# Side chains at the interface of a PilT minibinder

The target is the twitching motility protein PilT from Lentisphaerota, possibly a single domain of it.

Target sequence: MKSIDTNILVRFLVGDDAAQAEIVRKTFERAERRGDSYFVCTAVVLELIWVLESVYELSGDEIRMSFEKMLQLPVLEFENRDIIAKLVESDRRHILDLPDLLIGLNAKIHGCDTTLTFDKKASGSTLFELLH

Starting minibinder: GSRFEELMELIGEQAEAEREARRIMRRKIREALERGEISPEEARERRRAFRREVIRRGLETFRRIMREGLPVEEAKRLIREAFRELV

Backbone model:
């Protein structure tokens, strides 16, 4: 099984390079026909959120829609699919932005009680705890 | 002919509609710039705004198709209409 980089997912979602987007689409088609999949690690998920927000100026809701689309593709095997589903289901009025939500959820899955932070706003979530 | 093949067909249809919409809008912006109706700075801002709008429209259209479970032919019509309205 091979993994995929953030820029492949960007081309798939954004499509601003038509030639590369078509290469990615065909790559996913061939992999499905062979019963293959591509690994998407959590670091790539975090980088993708950053790129979609800062480069493409997508809102949190539009970023959630992007992950909702990717969850429809069995060819993509996320390191932790439950974290992705939780990002998609998160309320847009949630006190954590998507990067912080990802960080906190990832820590919980690895057995942490909370994630320490200096950010008073983030510490309002049960995923985080203010460091005094 | 699986659910995935139908999904990839719709993804391809949307990519084609997006490409056409981008092509048309690039032409319109170029012509407005050449006619002196907008500045180079205004042209850059319009290109950036349109790119963002194409992405937004694509995500919203795809979400609707999947959540409503639209048949493939109806989904294709929705895709074509959604991007025709942008230009």
């Amino acid at each position: 099984m091979k993994s995929i980089d953030t820029n492949i997912l960007v081309r798939f979602l954004v499509g601003d390079d038509a030639a590369q987007a078509e290469i990615v689409r065909k790559t996913f088609e061939r992999a499905e026909r062979r019963g293959d999949s591509y690994f998407v690690c959590t670091a790539v998920v975090l980088e993708l959120i950053w790129v979609l927000e800062s480069v493409y100026e997508l809102s949190g809701d539009e970023i959630r829609m992007s992950f909702e689309k990717m969850l429809q593709l069995p060819v993509l095997e996320f390191e932790n699919r439950d974290i992705i589903a939780k990002l998609v289901e998160s309320d847009r009025r949630h006190i954590l932005d998507l990067p912080d939500l990802l960080i906190g959820l990832n820590a919980k899955i690895h057995g942490c009680d909370t994630t320490l932070t200096f950010d008073k706003k983030a510490s309002g979530s049960t995923l985080f705890e203010l460091l005094h | 002919g699986s659910r995935f093949e139908e999904l990839m067909e719709l993804i391809g249809e949307q990519a084609e509609a997006e490409r056409e919409a981008r092509r048309i809008m690039r032409r319109k912006i170029r012509e407005a710039l050449e006619r002196g109706e907008i500045s180079p700075e205004e042209a850059r801002e319009r290109r950036r705004a349109f790119r963002r709008e194409v992405i937004r429209r694509g995500l919203e259209t795809f979400r609707r198709i999947m959540r409503e479970g639209l048949p493939v032919e109806e989904a294709k019509r929705l895709i074509r209409e959604a991007f025709r309205e942008l230009v």

Nothing here was measured in a lab: every structure and every outcome is a computer prediction.

## Helix 2 and the target surface around E57

Design 1. Binder R52, in helix 2, lies against target E57 and forms a salt bridge with it. With the starting design as the baseline, is R52I predicted to improve binding, or is it a liability?

Result: It's a predicted liability, and the baseline stays. Isoleucine still touches E57 but cannot pair with its charge, so the missing salt bridge is the likely cost.

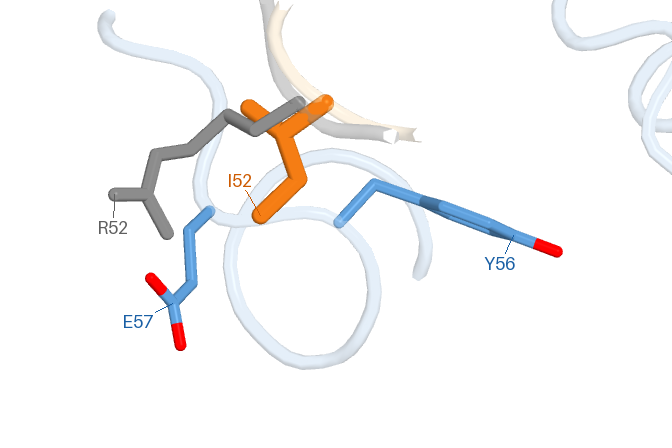
R52I beside target Y56 and E57, with the old side chain gray, the new one orange and target residues blue, as in all close-ups. Each close-up shows one of several predicted models, with close polar atoms joined by dashes; a bond that most other predictions lack is treated as absent in the text.

Design 2. In helix 2, binder R56 forms a salt bridge with target E62, while binder R63 rests on target M65 and pairs with target E68. How would you describe the predicted impact of R56F/R63E on binding?

Result: Negative, most likely, so neither edit is kept. F56 still leans on E62 and E63 only grazes M65, with both salt bridges gone. Binder R52 also stops packing against target E57, as does binder E60 against M65. Removing positive charge from an acidic surface probably hurts, though the edits cannot be judged separately.

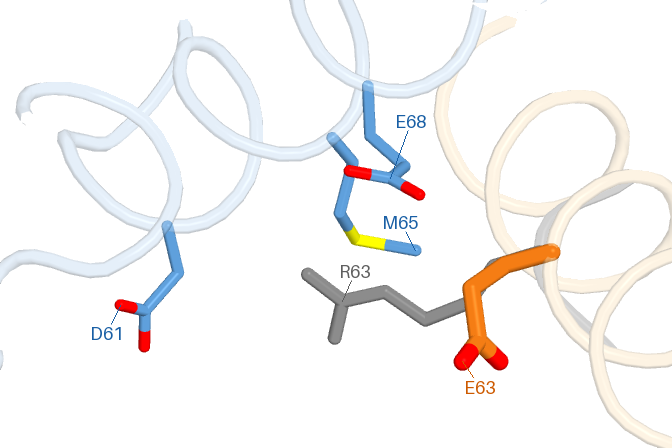
R63E with target D61, M65 and E68.

Design 3. Binder E18, in helix 1, has no lasting target contact, while binder I55, in helix 2, nestles against target V14, Y56 and L58. Would the binder be expected to bind better or worse after E18K/I55V?

Result: Much worse, apparently, and the pair is dropped. The binder can no longer be placed reliably. Valine may be too short to fill this hydrophobic patch, but the charge reversal at position 18 could also contribute.

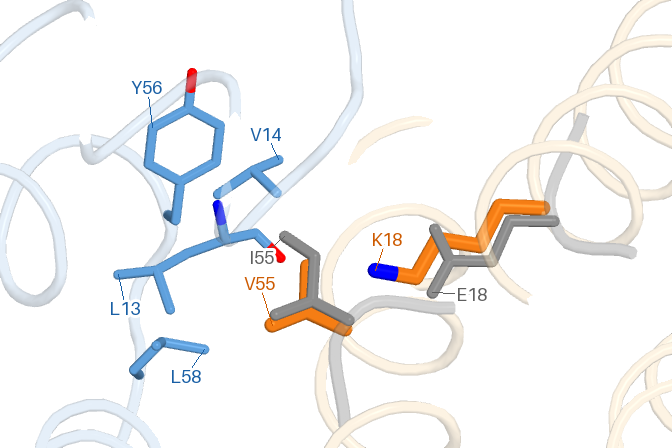
I55V and E18K, with target L13, V14, Y56 and L58.

Design 4. The baseline still has binder R52 paired with target E57. Is R52D a predicted upgrade?

Result: No, a large predicted downgrade, and R52 stays. No dependable binding mode emerges. Aspartate would put a negative charge near E57, which plausibly explains why it fares worse than the uncharged isoleucine.

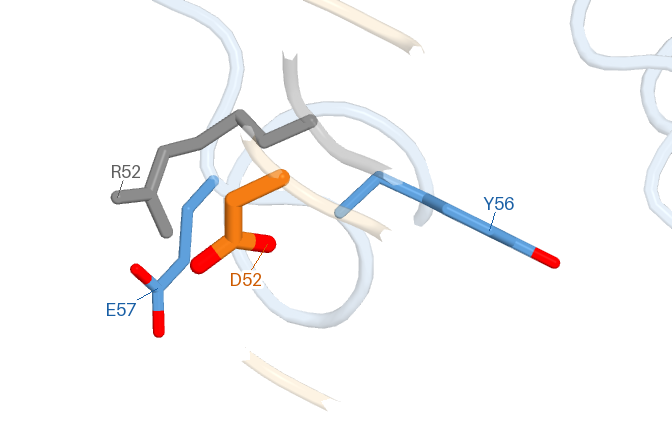
R52D beside target Y56 and E57.

## Around target K69 and Q72

Design 5. Binder R22, in helix 1, hydrogen-bonds to the backbone of target V14, and binder F62, in helix 2, lies against target K69 and Q72. Can you tell whether R22E/F62L is predicted to lose or gain affinity relative to the baseline?

Result: It loses a great deal of predicted affinity and is discarded. Where the binder sits becomes uncertain. Glutamate cannot donate arginine's hydrogen bond, and leucine offers less surface than an aromatic ring, so either edit or both could be responsible.

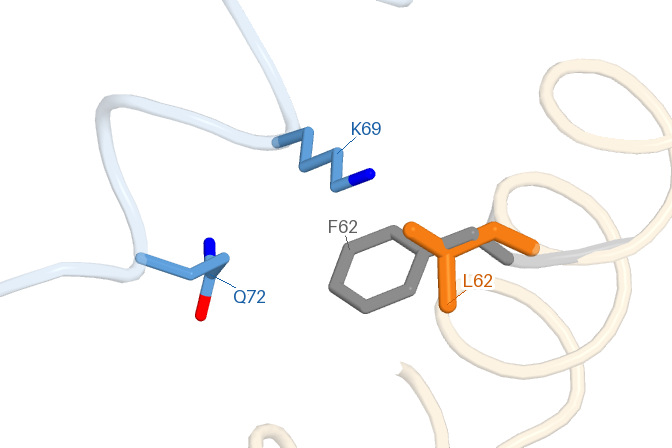
F62L with target K69 and Q72.

Design 6. Binder F62 still rests against target K69 and Q72. Should F62W improve predicted binding, or is it a liability?

Result: Neither; it's predicted to be neutral, and F62 is retained. Tryptophan stays against K69 and hydrogen-bonds to Q72. Binder R19 gains a salt bridge with target E22, and binder R51 a hydrogen bond to the backbone of target V55. The site seems to accept a larger ring, but extra contacts need not mean a better design.

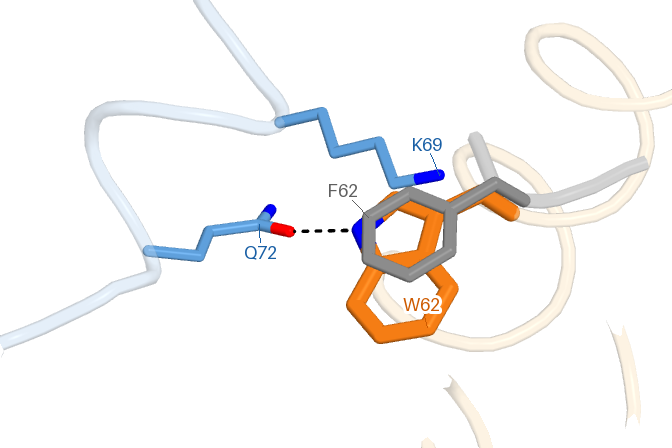
F62W with target K69 and Q72.

Design 7. Binder L59, in helix 2, sits against target E62, M65 and S66. What impact would you expect L59I to have on binding?

Result: Strongly negative, most likely, so L59 stays. The prediction fails to settle on a bound arrangement. Isoleucine matches leucine in size but branches closer to the backbone, which suggests that this spot demands a particular shape as well as hydrophobicity.

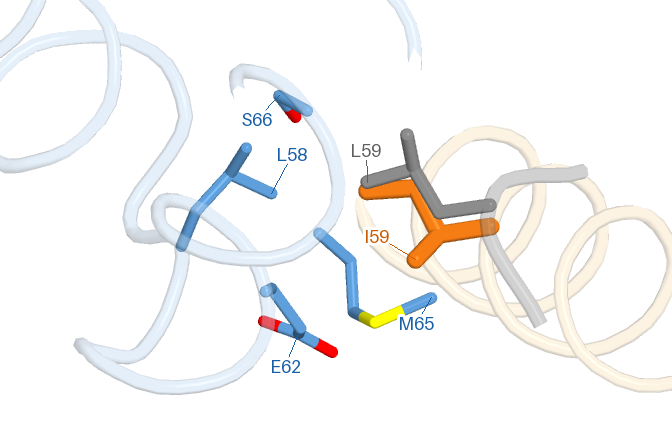
L59I with target L58, E62, M65 and S66.

Design 8. Binder Q14, in helix 1, just brushes target K69. Is binding expected to be better or worse after Q14L?

Result: Worse, by the prediction, and the edit is dropped. Leucine finds no lasting contact, the binder shifts on the target, and binder I11 loses its packing against target R25. A polar side chain may suit the neighborhood of lysine better, though so faint an original contact explains little.

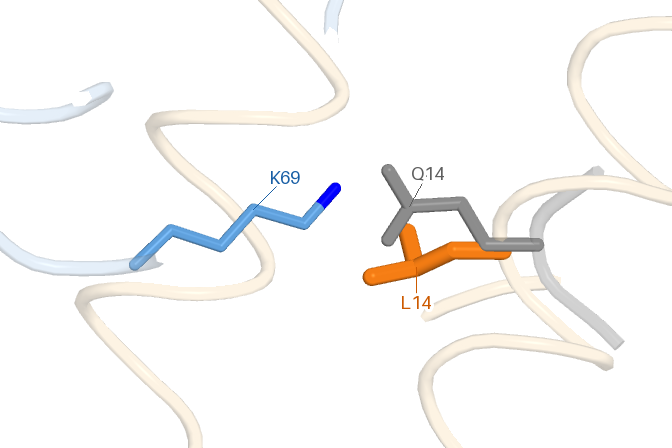
Q14L near target K69.

Design 9. Binder M66, in helix 2, leans on target Q72. Does M66V count as a predicted upgrade?

Result: Yes, a predicted upgrade, and it enters the baseline. Valine keeps the Q72 contact, binder F4 now reaches target L73, and binder R51 hydrogen-bonds to the backbone of target V55. That bond also appeared with the neutral F62W, so it is unlikely to be the whole explanation. A compact side chain may let the binder seat more snugly.

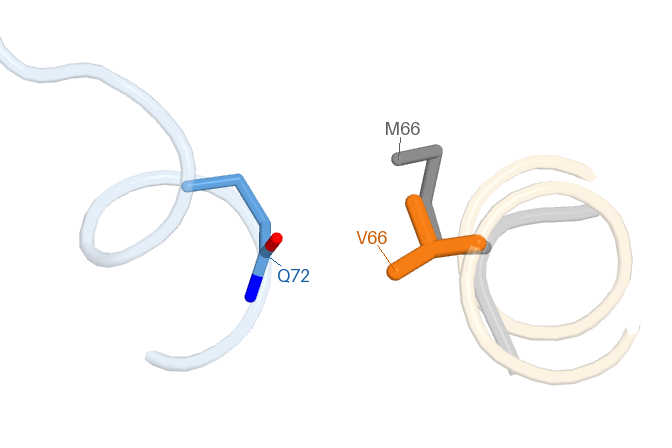
M66V beside target Q72.

## Helix 1 and the margins of the interface

Design 10. In helix 1, binder I11 is tucked against target F12, R25 and K69, while binder E18 grazes target V14. Does I11L/E18F lose or gain predicted affinity relative to the M66V baseline?

Result: It is predicted to lose affinity heavily, and neither edit survives. No trustworthy placement is found. Leucine may fit the I11 site poorly, or phenylalanine may crowd the target near V14. Both designs that alter E18 also alter a well-packed isoleucine, so the role of E18 remains open.

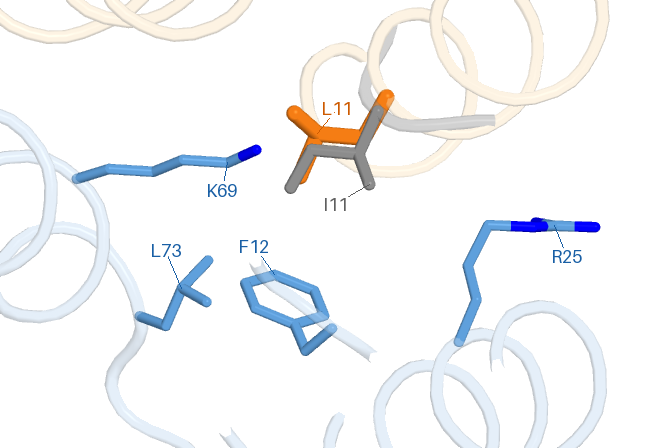
I11L, with the variant laid onto the earlier design's pose, among target F12, R25, K69 and L73.

Design 11. Binder R48, in helix 2, forms a salt bridge with target E57 in the baseline. Is R48A expected to help binding, or is it a liability?

Result: It's a liability in the prediction, so R48 stays. Alanine makes no lasting contact, and binder R51 loses its hydrogen bond to the backbone of target V55. Together with the edits at position 52, this suggests that E57 is best met by both arginines.

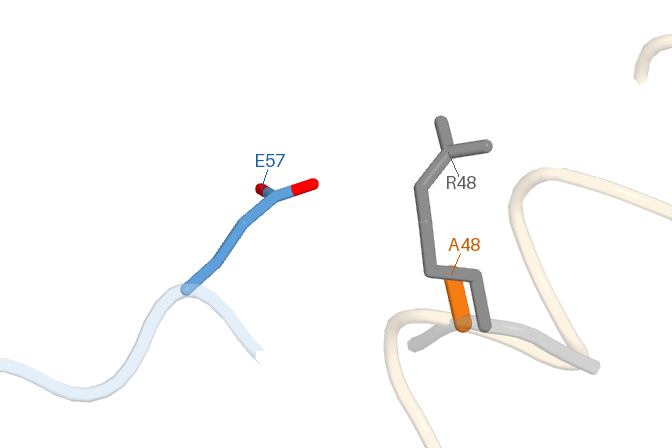
R48A near target E57.

Design 12. Binder L10, in helix 1, has no persistent contact with the target. How would you describe the expected impact of L10I on binding?

Result: Negligible, most likely, and the baseline keeps L10. Isoleucine does not engage the target either. The same swap is very costly at position 59, probably because there the side chain must fit against the target.

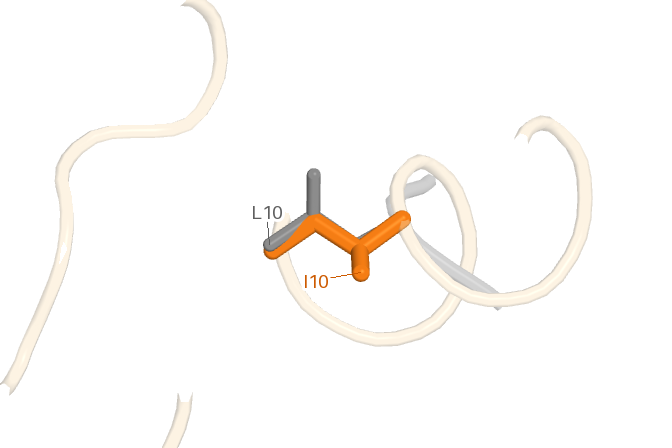
L10I, with no target residue close enough to be drawn.

Design 13. Binder R19, in helix 1, rests on target A18, while binder F83, in helix 3, makes no regular target contact. Would predicted binding be better or worse after R19E/F83M?

Result: Better, as modelled, and both edits join M66V in the baseline. E19 only skims A18, and M83 remains out of contact. The contacts do not explain the gain, and neither edit can be credited alone.

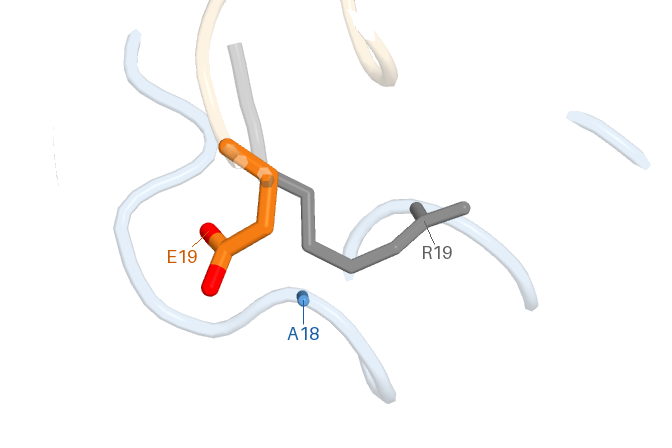
R19E near target A18.

## The start of helix 1 and the packed core

Design 14. Binder F4, at the start of helix 1, lies against target E29, E32 and P74. Is F4P an upgrade in predicted binding?

Result: Yes, a predicted upgrade, and it is carried forward. Proline keeps only the P74 contact, but binder I11 now reaches target L73 and binder A15 settles against target R25. Proline is usually tolerated in a helix's first turn, and removing the bulky ring may let the rest of helix 1 lie closer.

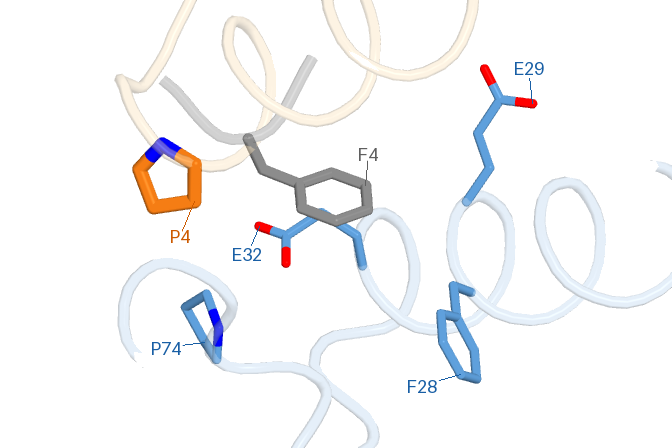
F4P with target F28, E29, E32 and P74.

Design 15. Binder A15, in helix 1, now sits against target R25, and binder L59 still meets target E62, M65 and S66. Would you expect A15T/L59W to lose or gain affinity relative to the baseline?

Result: It loses much of its predicted affinity and is set aside. T15 hardly reaches R25. W59 keeps leucine's partners, adds target L13, L52 and L58, and hydrogen-bonds to the L13 backbone, but binder R48 loses its salt bridge with target E57. The large ring may distort a site that suits leucine's shape, although threonine could share the blame.

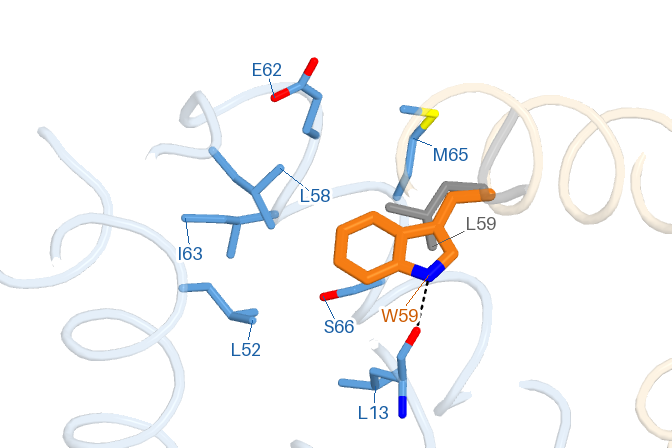
L59W with target L13, L52, L58, E62, I63, M65 and S66.

Design 16. Binder L7, in helix 1, is in contact with target Q72. Is L7A predicted to improve binding, or is it a liability?

Result: It's a serious predicted liability, and L7 stays. Alanine only brushes target Q72 and L73, and binder A15 loses its contact with target R25. Binder Q14, R51 and R63 gain polar contacts with target K69, D16 and D61, respectively, but these apparently cannot replace leucine's nonpolar bulk.

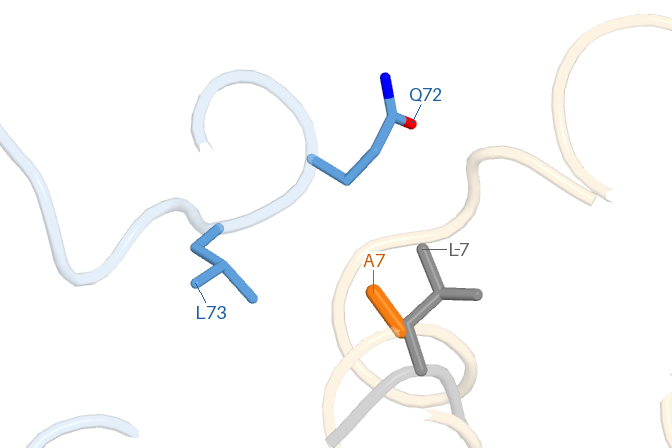
L7A near target Q72 and L73.

## What PilT wants from a binder

The best design overall is design 14, carrying F4P/R19E/M66V/F83M. It is predicted to bind far better than the start, with a confidently modelled interface.

Final sequence: GSRPEELMELIGEQAEAEEEARRIMRRKIREALERGEISPEEARERRRAFRREVIRRGLETFRRIVREGLPVEEAKRLIREAMRELV

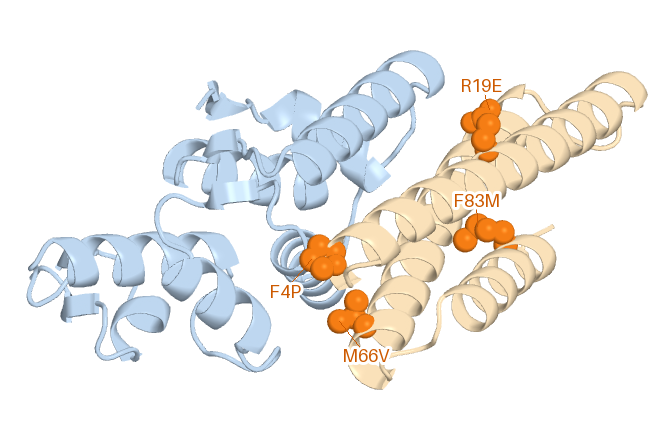
The whole final complex, with the target pale blue, the binder pale orange and the side chains that differ from the start as orange spheres.

The predictions favor a closely fitted hydrophobic core. Single edits support leucine at binder position 7, against target Q72, and at position 59, against target E62, M65 and S66. Binder I11, against target F12, R25, K69 and L73, and binder I55, against target V14 and L58, also look worth keeping, though each was changed only in a pair. At binder position 62, phenylalanine and tryptophan serve about equally.

Around that core, the predictions favor arginine facing the target's acidic residues, most clearly binder R48 and R52 at target E57. With less direct evidence, they support binder R56 at target E62, binder R63 and R67 at target E68, and binder R22 at the backbone of the target's V14 and G15.

Compact side chains are favored at binder positions 4 and 66, as proline and valine, and a polar glutamine is preferred to leucine at 14. The changes to avoid are removing or reversing the positive charge facing target E57, shrinking binder L7 and reshaping binder L59. Added contacts alone are a poor guide, since several designs gain them with no predicted benefit.